Side chain swaps in a minibinder against a bacterial DUF4180 protein

The target was a bacterial DUF4180 domain-containing protein.

Target sequence: MGDDRVFVYEQDKPRLRGGDDVLDLIGEAGYRGATWVAVPVGRLPEDFFSLRTGVAGEIVQKFANYRLGLAVVGDVADRAAASESFAAWVREADRGRQVWFVADLDELRTRLGRDT

Starting binder sequence: SFSPRFQEARRELIEGLKNSPEAMFRKLGEKSAGLSDEEFVEFVKNFLGMSPDESLRKLAERVLKAAQ

Computed backbone of the complex, before any changes:
Amino acid sequence: MGDDRVFVYEQDKPRLRGGDDVLDLIGEAGYRGATWVAVPVGRLPEDFFSLRTGVAGEIVQKFANYRLGLAVVGDVADRAAASESFAAWVREADRGRQVWFVADLDELRTRLGRDT
Amino acid sequence: SFSPRFQEARRELIEGLKNSPEAMFRKLGEKSAGLSDEEFVEFVKNFLGMSPDESLRKLAERVLKAAQ
């Protein structure tokens, strides 16, 4: 599917737990030459959105270790409204190139296309 | 065309991947074993972008050198 730079984790796949399943996803994406992995918001473990759990940090670190960006695809407004620390992280992540929160794949590809 | 030296380097990288302590690399070793030689070269280029450890990186670089 689509751009060789983006590997899409499909919505019909199991919800990620954040352990070896994330490493398996990273390996598949790297095997295909991707530099970004798009994961629907509903496929991330619920604790991802509770920063005090450390789950988001662990997942993001795995992507960073293998030079992959993580795009969280979908609406996170309710989660950001429920947690000021998560909201602050979303704003800070938007300024970098490691984790992006985008509404859909078209937005992700548009952001990536600006560099080419 | 791909030389006997390339085939030896390819075999050594696959074996290194399959014996890696990292499950992700073991899976890559299994997946890559069935590739054509041309596909394997592309896999190795992608693999080098994943920051492999020095041992695996050296094996991968030998494959690319032998493919020249």
């Amino acid at each position: 599917m689509g751009d060789d730079r983006v590997f899409v984790y499909e919505q019909d796949k199991p919800r990620l737990r954040g352990g070896d399943d994330v490493l398996d996803l990273i390996g598949e994406a790297g095997y295909r030459g991707a530099t970004w992995v798009a994961v629907p918001v509903g496929r991330l473990p619920e604790d991802f959105f509770s920063l005090r759990t450390g789950v988001a940090g662990e997942i993001v670190q795995k992507f960073a270790n293998y030079r992959l960006g993580l795009a969280v695809v979908g609406d996170v407004a309710d989660r950001a409204a429920a947690s000021e620390s998560f909201a602050a992280w979303v704003r800070e992540a938007d300024r970098g190139r490691q984790v992006w929160f985008v509404a859909d794949l078209d937005e992700l590809r548009t952001r990536l296309g600006r560099d080419t | 065309s791909f030389s006997p030296r390339f085939q030896e380097a390819r075999r050594e990288l696959i074996e290194g991947l399959k014996n890696s302590p990292e499950a992700m690399f073991r899976k890559l070793g299994e997946k890559s074993a069935g590739l054509s030689d041309e596909e394997f070269v592309e896999f190795v280029k992608n693999f080098l972008g994943m920051s492999p450890d020095e041992s695996l990186r050296k094996l991968a670089e030998r494959v690319l050198k032998a493919a020249q």

All structures here were computed rather than measured, and every verdict on binding is a prediction from a modelled interface.

For the swap of binder lysine 31 to glutamine, the prediction was looser binding than the starting sequence, which remained the working design. Lys31, in helix 2, had formed a salt bridge with target Glu28 and rested against target Tyr31. The variant could not be placed reliably on the target, plausibly because a neutral amide cannot replace that charge pairing.

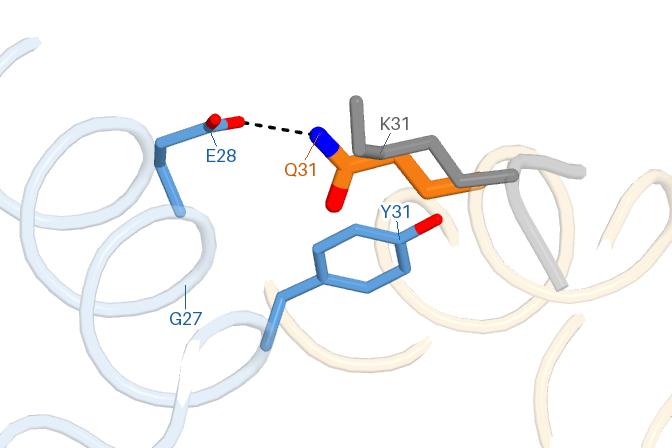
Lysine 31 to glutamine, with the old side chain in gray, the new one in orange and target Gly27, Glu28 and Tyr31 in blue. Each close-up shows one of several predicted models, with close polar atoms joined by dashes; a bond that most other predictions lack is treated as absent in the text.

Modelling estimated that changing leucine 28 to glutamate greatly diminished binding. This helix 2 leucine had lain against target Tyr31, and no dependable complex emerged without it. A carboxylate was probably costly to bury against an aromatic ring, and the target's nearby Glu28 may have repelled it.

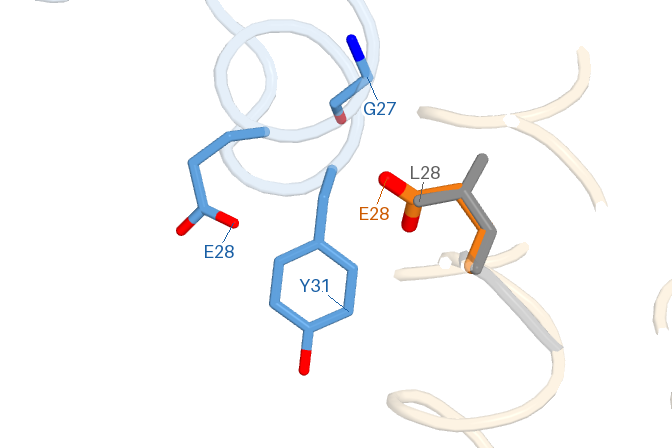
Leucine 28 to glutamate, laid onto the earlier design's pose, with target Gly27, Glu28 and Tyr31.

Compared with the working design, the phenylalanine 43 to tryptophan variant was predicted to be the weaker binder. Phe43 had reached target Tyr31 from helix 3. The variant's position was uncertain, so crowding by the larger indole was only a possible explanation.

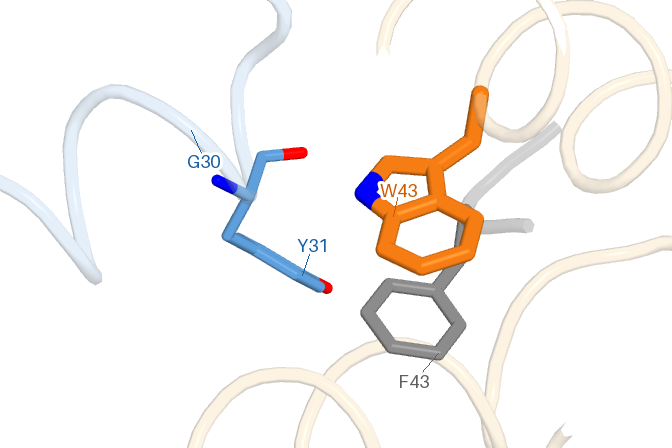
Phenylalanine 43 to tryptophan, with target Gly30 and Tyr31.

With leucine 35 changed to phenylalanine, the modelled association seemed to hold. Either side chain at this loop position leaned on target Tyr31, although the variant lost the salt bridge between binder Lys31 and target Glu28. The ring may have offset that loss, but with no net gain the working design kept leucine.

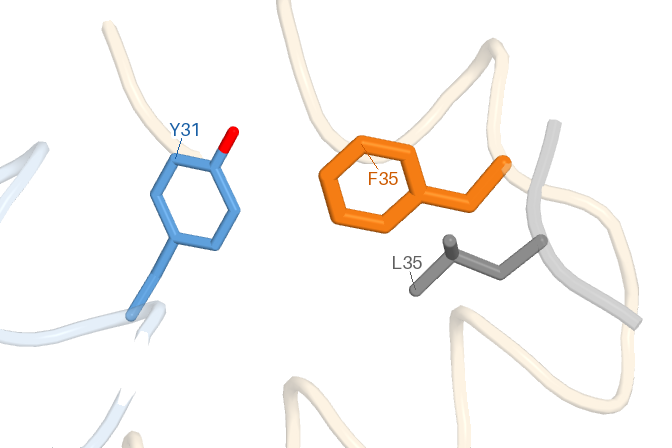
Leucine 35 to phenylalanine, with target Tyr31.

Built into the working design, the lysine 27 to threonine swap loosened predicted binding. From helix 2, Lys27 had lain along target Asp24 and formed a salt bridge with it. Threonine, short and uncharged, could presumably not do the same, and the variant had no well-defined binding mode.

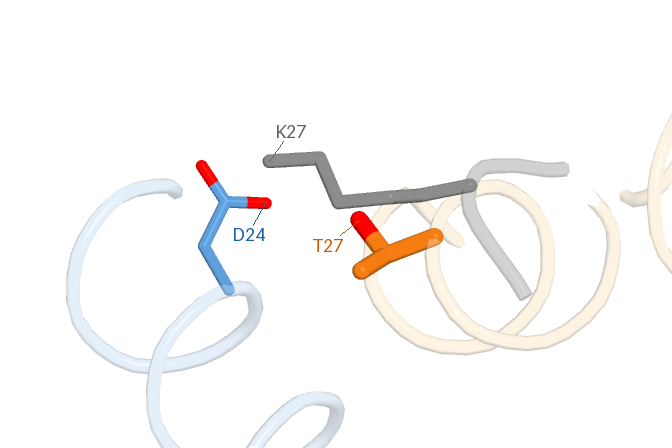
Lysine 27 to threonine, with target Asp24.

On changing methionine 24 to tyrosine, affinity was expected to fall sharply. Met24, also in helix 2, had fitted against target Ile26, Gly27 and Tyr66. No trustworthy arrangement was found for the variant, suggesting that a spot suited to a slim, flexible chain could not take a rigid phenol.

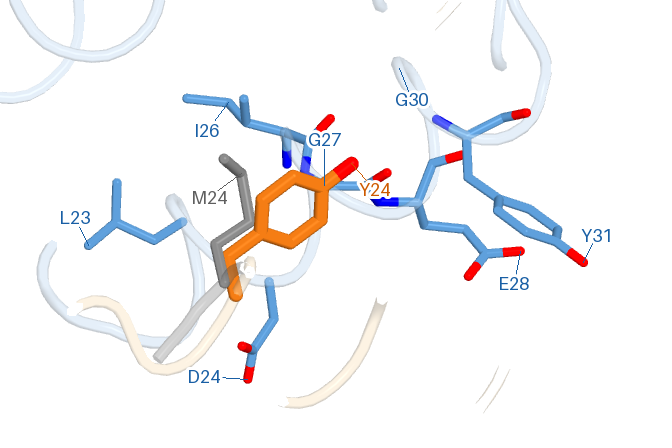
Methionine 24 to tyrosine, laid onto the earlier design's pose, with target residues including Leu23, Ile26, Gly27 and Tyr31.

As for phenylalanine 43 to tyrosine, the variant was predicted to bind more loosely, and its placement was unclear. The swap added only a hydroxyl to the ring that had met target Tyr31. Together with the tryptophan result, this suggested little tolerance there for extra size or polarity.

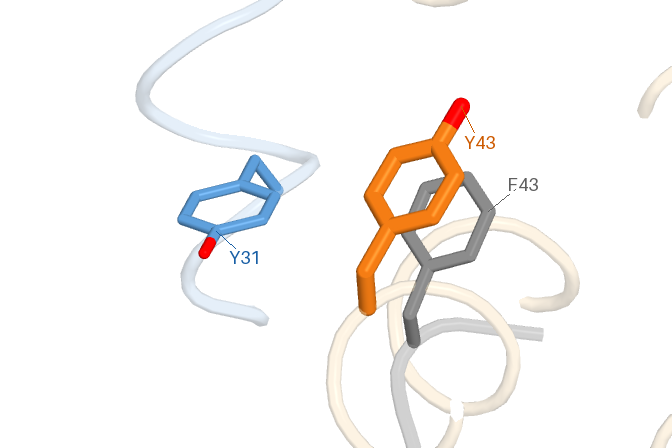
Phenylalanine 43 to tyrosine, with target Tyr31.

The calculation indicated that swapping leucine 35 to tyrosine reduced binding severely. Leucine's contact with target Tyr31 gave way to a complex too uncertain to interpret. Since phenylalanine had been tolerated in this loop, the hydroxyl was a likelier culprit than the ring.

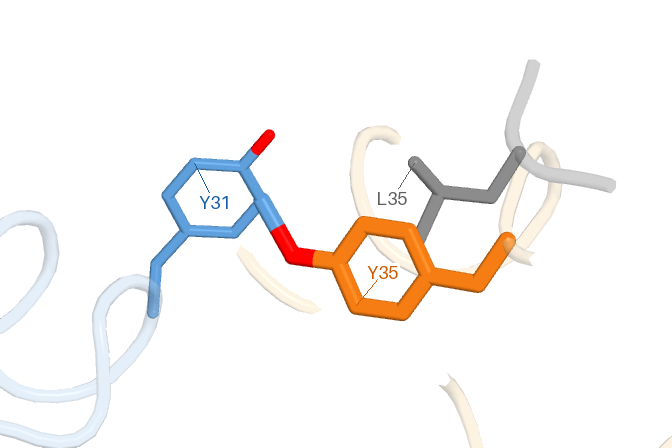
Leucine 35 to tyrosine, with target Tyr31.

Against the working design, the glycine 49 to glutamine variant was modelled as the stronger binder, and it was carried forward. Gly49, in helix 3, had only grazed target Tyr66 and Arg67, while glutamine also brushed target Gly33 and Thr35. That extra reach may have helped, as may glutamine's greater preference for a helix.

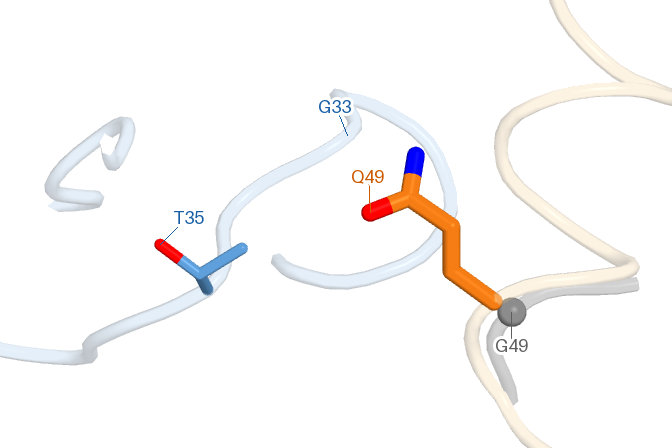
Glycine 49 to glutamine, with target Gly33 and Thr35.

With serine 51 swapped to valine, the computed association appeared about unchanged. The loop serine had touched and hydrogen bonded to target Arg67, whereas valine made no lasting contact. Binder Met24 gained a contact with target Leu23, perhaps compensating. The working design retained serine.

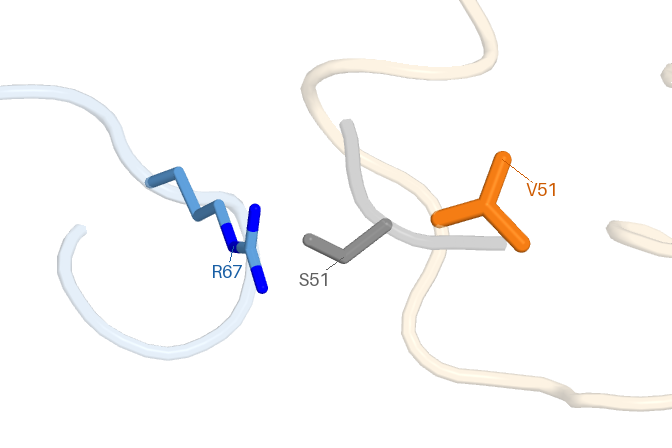
Serine 51 to valine, with target Arg67.

Introduced into the working design, lysine 27 to asparagine weakened predicted binding. The salt bridge and packing with target Asp24 disappeared, and asparagine found no stable partner. As with threonine, the position appeared to miss lysine's length and positive charge.

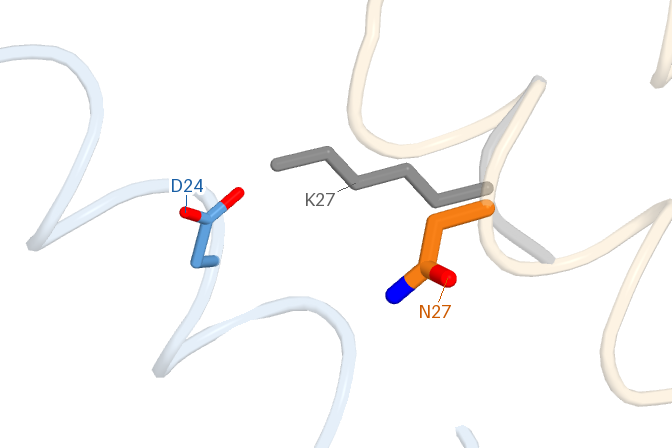
Lysine 27 to asparagine, with target Asp24.

After the swap of glutamate 42 to glutamine, affinity was expected to rise substantially, and this variant became the working design. Neither residue at this helix 3 position contacted the target consistently, so contacts did not explain the gain. Removing a negative charge might have eased longer-range repulsion from the target's acidic residues.

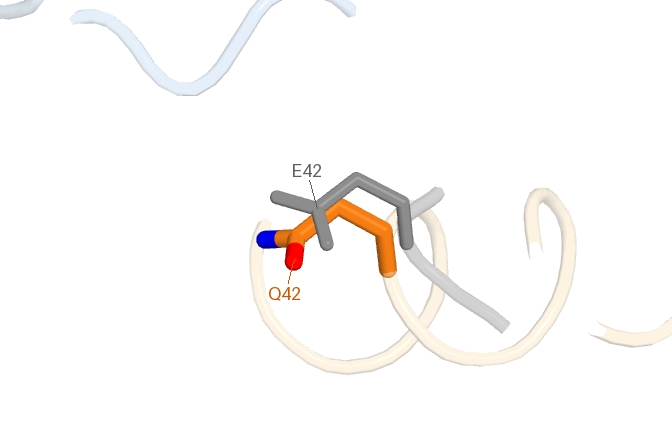
Glutamate 42 to glutamine, with no target residue close enough to be drawn.

For methionine 50 to valine, the prediction was much looser binding. Met50 had extended from helix 3 onto target Ile26, Gly30 and Tyr66, and the variant settled into no convincing position. Valine, short and branched near the backbone, probably could not span that patch, and it also suits helices less well.

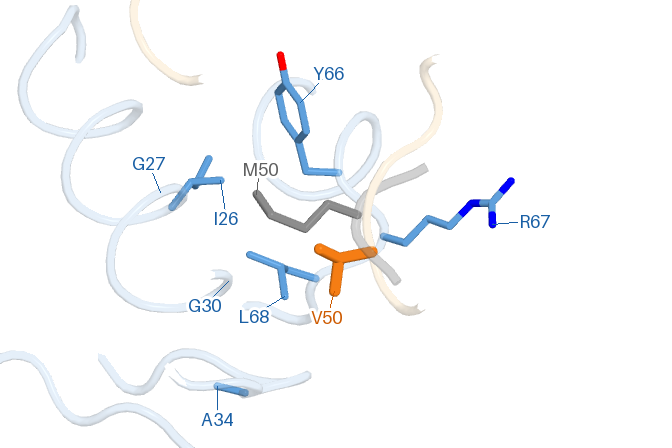
Methionine 50 to valine, with target residues including Ile26, Gly30 and Tyr66.

Modelling estimated that changing glutamate 22 to tyrosine cut binding sharply. The loop glutamate had hydrogen bonded to target Tyr66, while the new ring made no persistent contact. Losing that bond with nothing in return may have contributed, though it need not explain the whole drop.

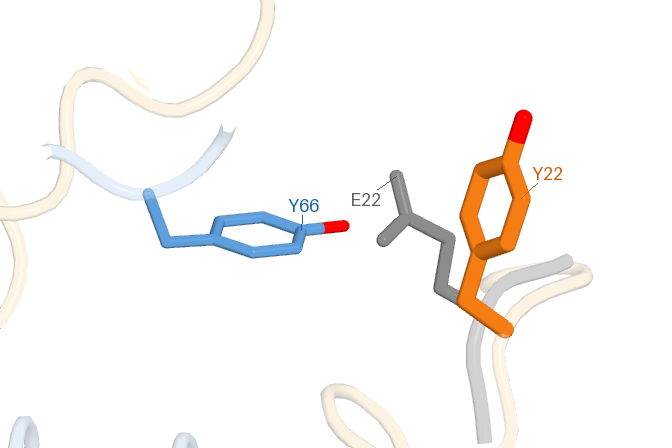
Glutamate 22 to tyrosine, with target Tyr66.

Relative to the working design, the methionine 50 to leucine variant was predicted to be the weaker binder. Leucine still met target Gly30 and Tyr66 but no longer reached Ile26. It seemed to cover the patch better than valine but less fully than methionine.

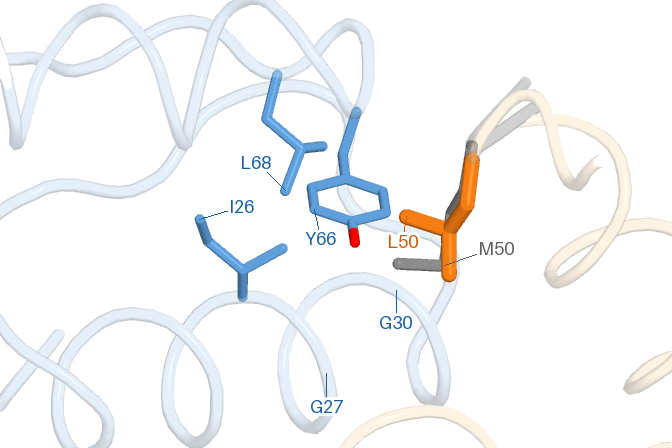
Methionine 50 to leucine, with target residues including Ile26, Gly30 and Tyr66.

With glutamine 49 changed to valine, the modelled association seemed to deteriorate badly. Valine kept glancing contacts with target Thr35, Tyr66 and Arg67 but lost the one with Gly33. So small a difference hardly explained the result; the missing amide and valine's poorer fit in a helix may both have mattered.

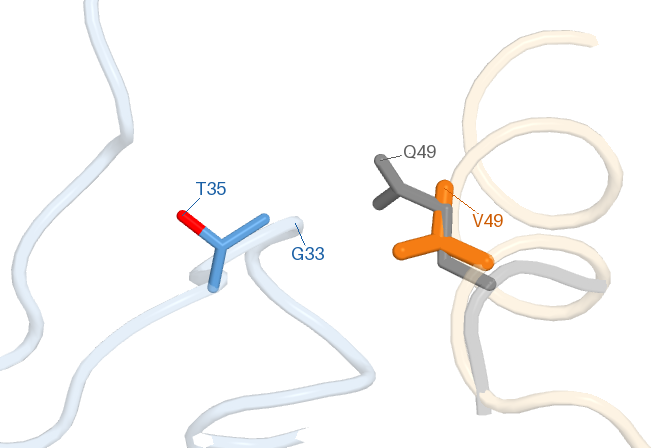
Glutamine 49 to valine, with target Gly33 and Thr35.

Engineered into the working design, methionine 50 to phenylalanine tightened predicted binding, and the swap was kept. The ring sat against target Gly30 and Tyr66, without methionine's contact to Ile26. Leucine had also lost that contact, so the difference plausibly lay in a broad, flat ring covering the surface that glycine leaves open.

Elsewhere, binder Gln49 gained a hydrogen bond to the backbone of target Ala34, and binder Pro52 came against target Tyr66. These gains apparently helped outweigh the loss of binder Glu22's hydrogen bond to target Tyr66, and of binder Ser51's hydrogen bond and packing with target Arg67.

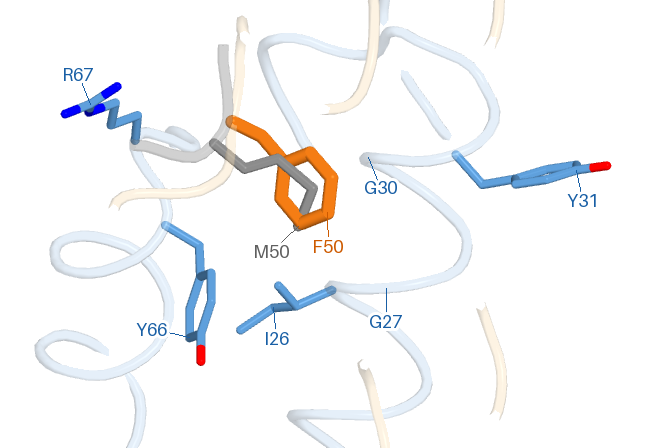
Methionine 50 to phenylalanine, with target residues including Ile26, Gly30, Tyr66 and Arg67.

On swapping leucine 48 to glutamine, affinity was expected to decrease. Leu48, in helix 3, had only skimmed target Arg67, and glutamine held no regular contact. However, the neighboring binder Gln49 lost its hydrogen bonds to the backbone of target Gly33 and Ala34, suggesting that leucine helped hold this part of the helix in position.

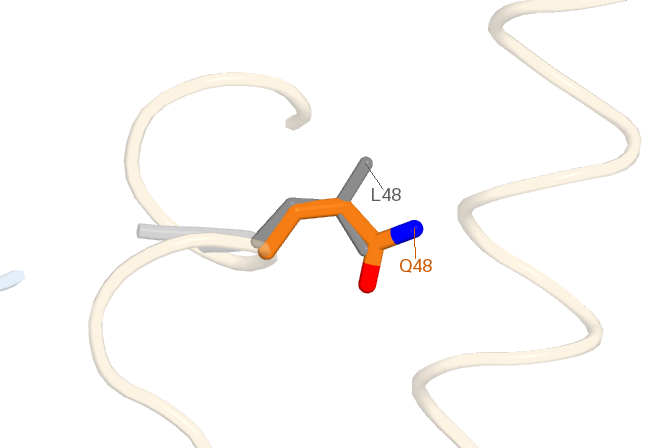
Leucine 48 to glutamine, with no target residue close enough to be drawn.

The best design overall combined glycine 49 to glutamine, glutamate 42 to glutamine and methionine 50 to phenylalanine. It was predicted to bind far better than the start, and its interface was modelled with confidence.

Final binder sequence: SFSPRFQEARRELIEGLKNSPEAMFRKLGEKSAGLSDEEFVQFVKNFLQFSPDESLRKLAERVLKAAQ

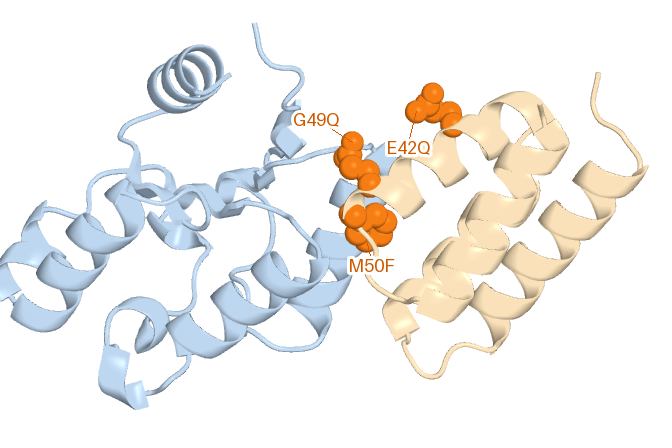
The whole final complex, with the target in pale blue, the binder in pale orange and the side chains that differ from the start as orange spheres.

Taken together, the predictions favored closely fitted nonpolar side chains around the target's Tyr31 and Tyr66. Binder Leu28 and Phe43 lay against Tyr31, whose backbone accepted a hydrogen bond from binder Asn46. Binder Met24, Phe25, Phe50 and Pro52 gathered around Tyr66, although positions 25, 46 and 52 were never varied. Position 24 did better with flexible methionine, and position 50 did best with an aromatic ring over target Gly30.

Around that core, the predictions favored long, positive side chains at binder positions 27 and 31, facing target Asp24 and Glu28. They also preferred glutamine at 49 for bonding to the target's loop backbone, neutral glutamine over glutamate at 42, and a supporting leucine at 48. The binder changes they argued against were shorter neutral replacements for those lysines, an acid at 28, tryptophan at 43, valine at 49, valine or leucine at 50, and tyrosine at 22, 24, 35 or 43.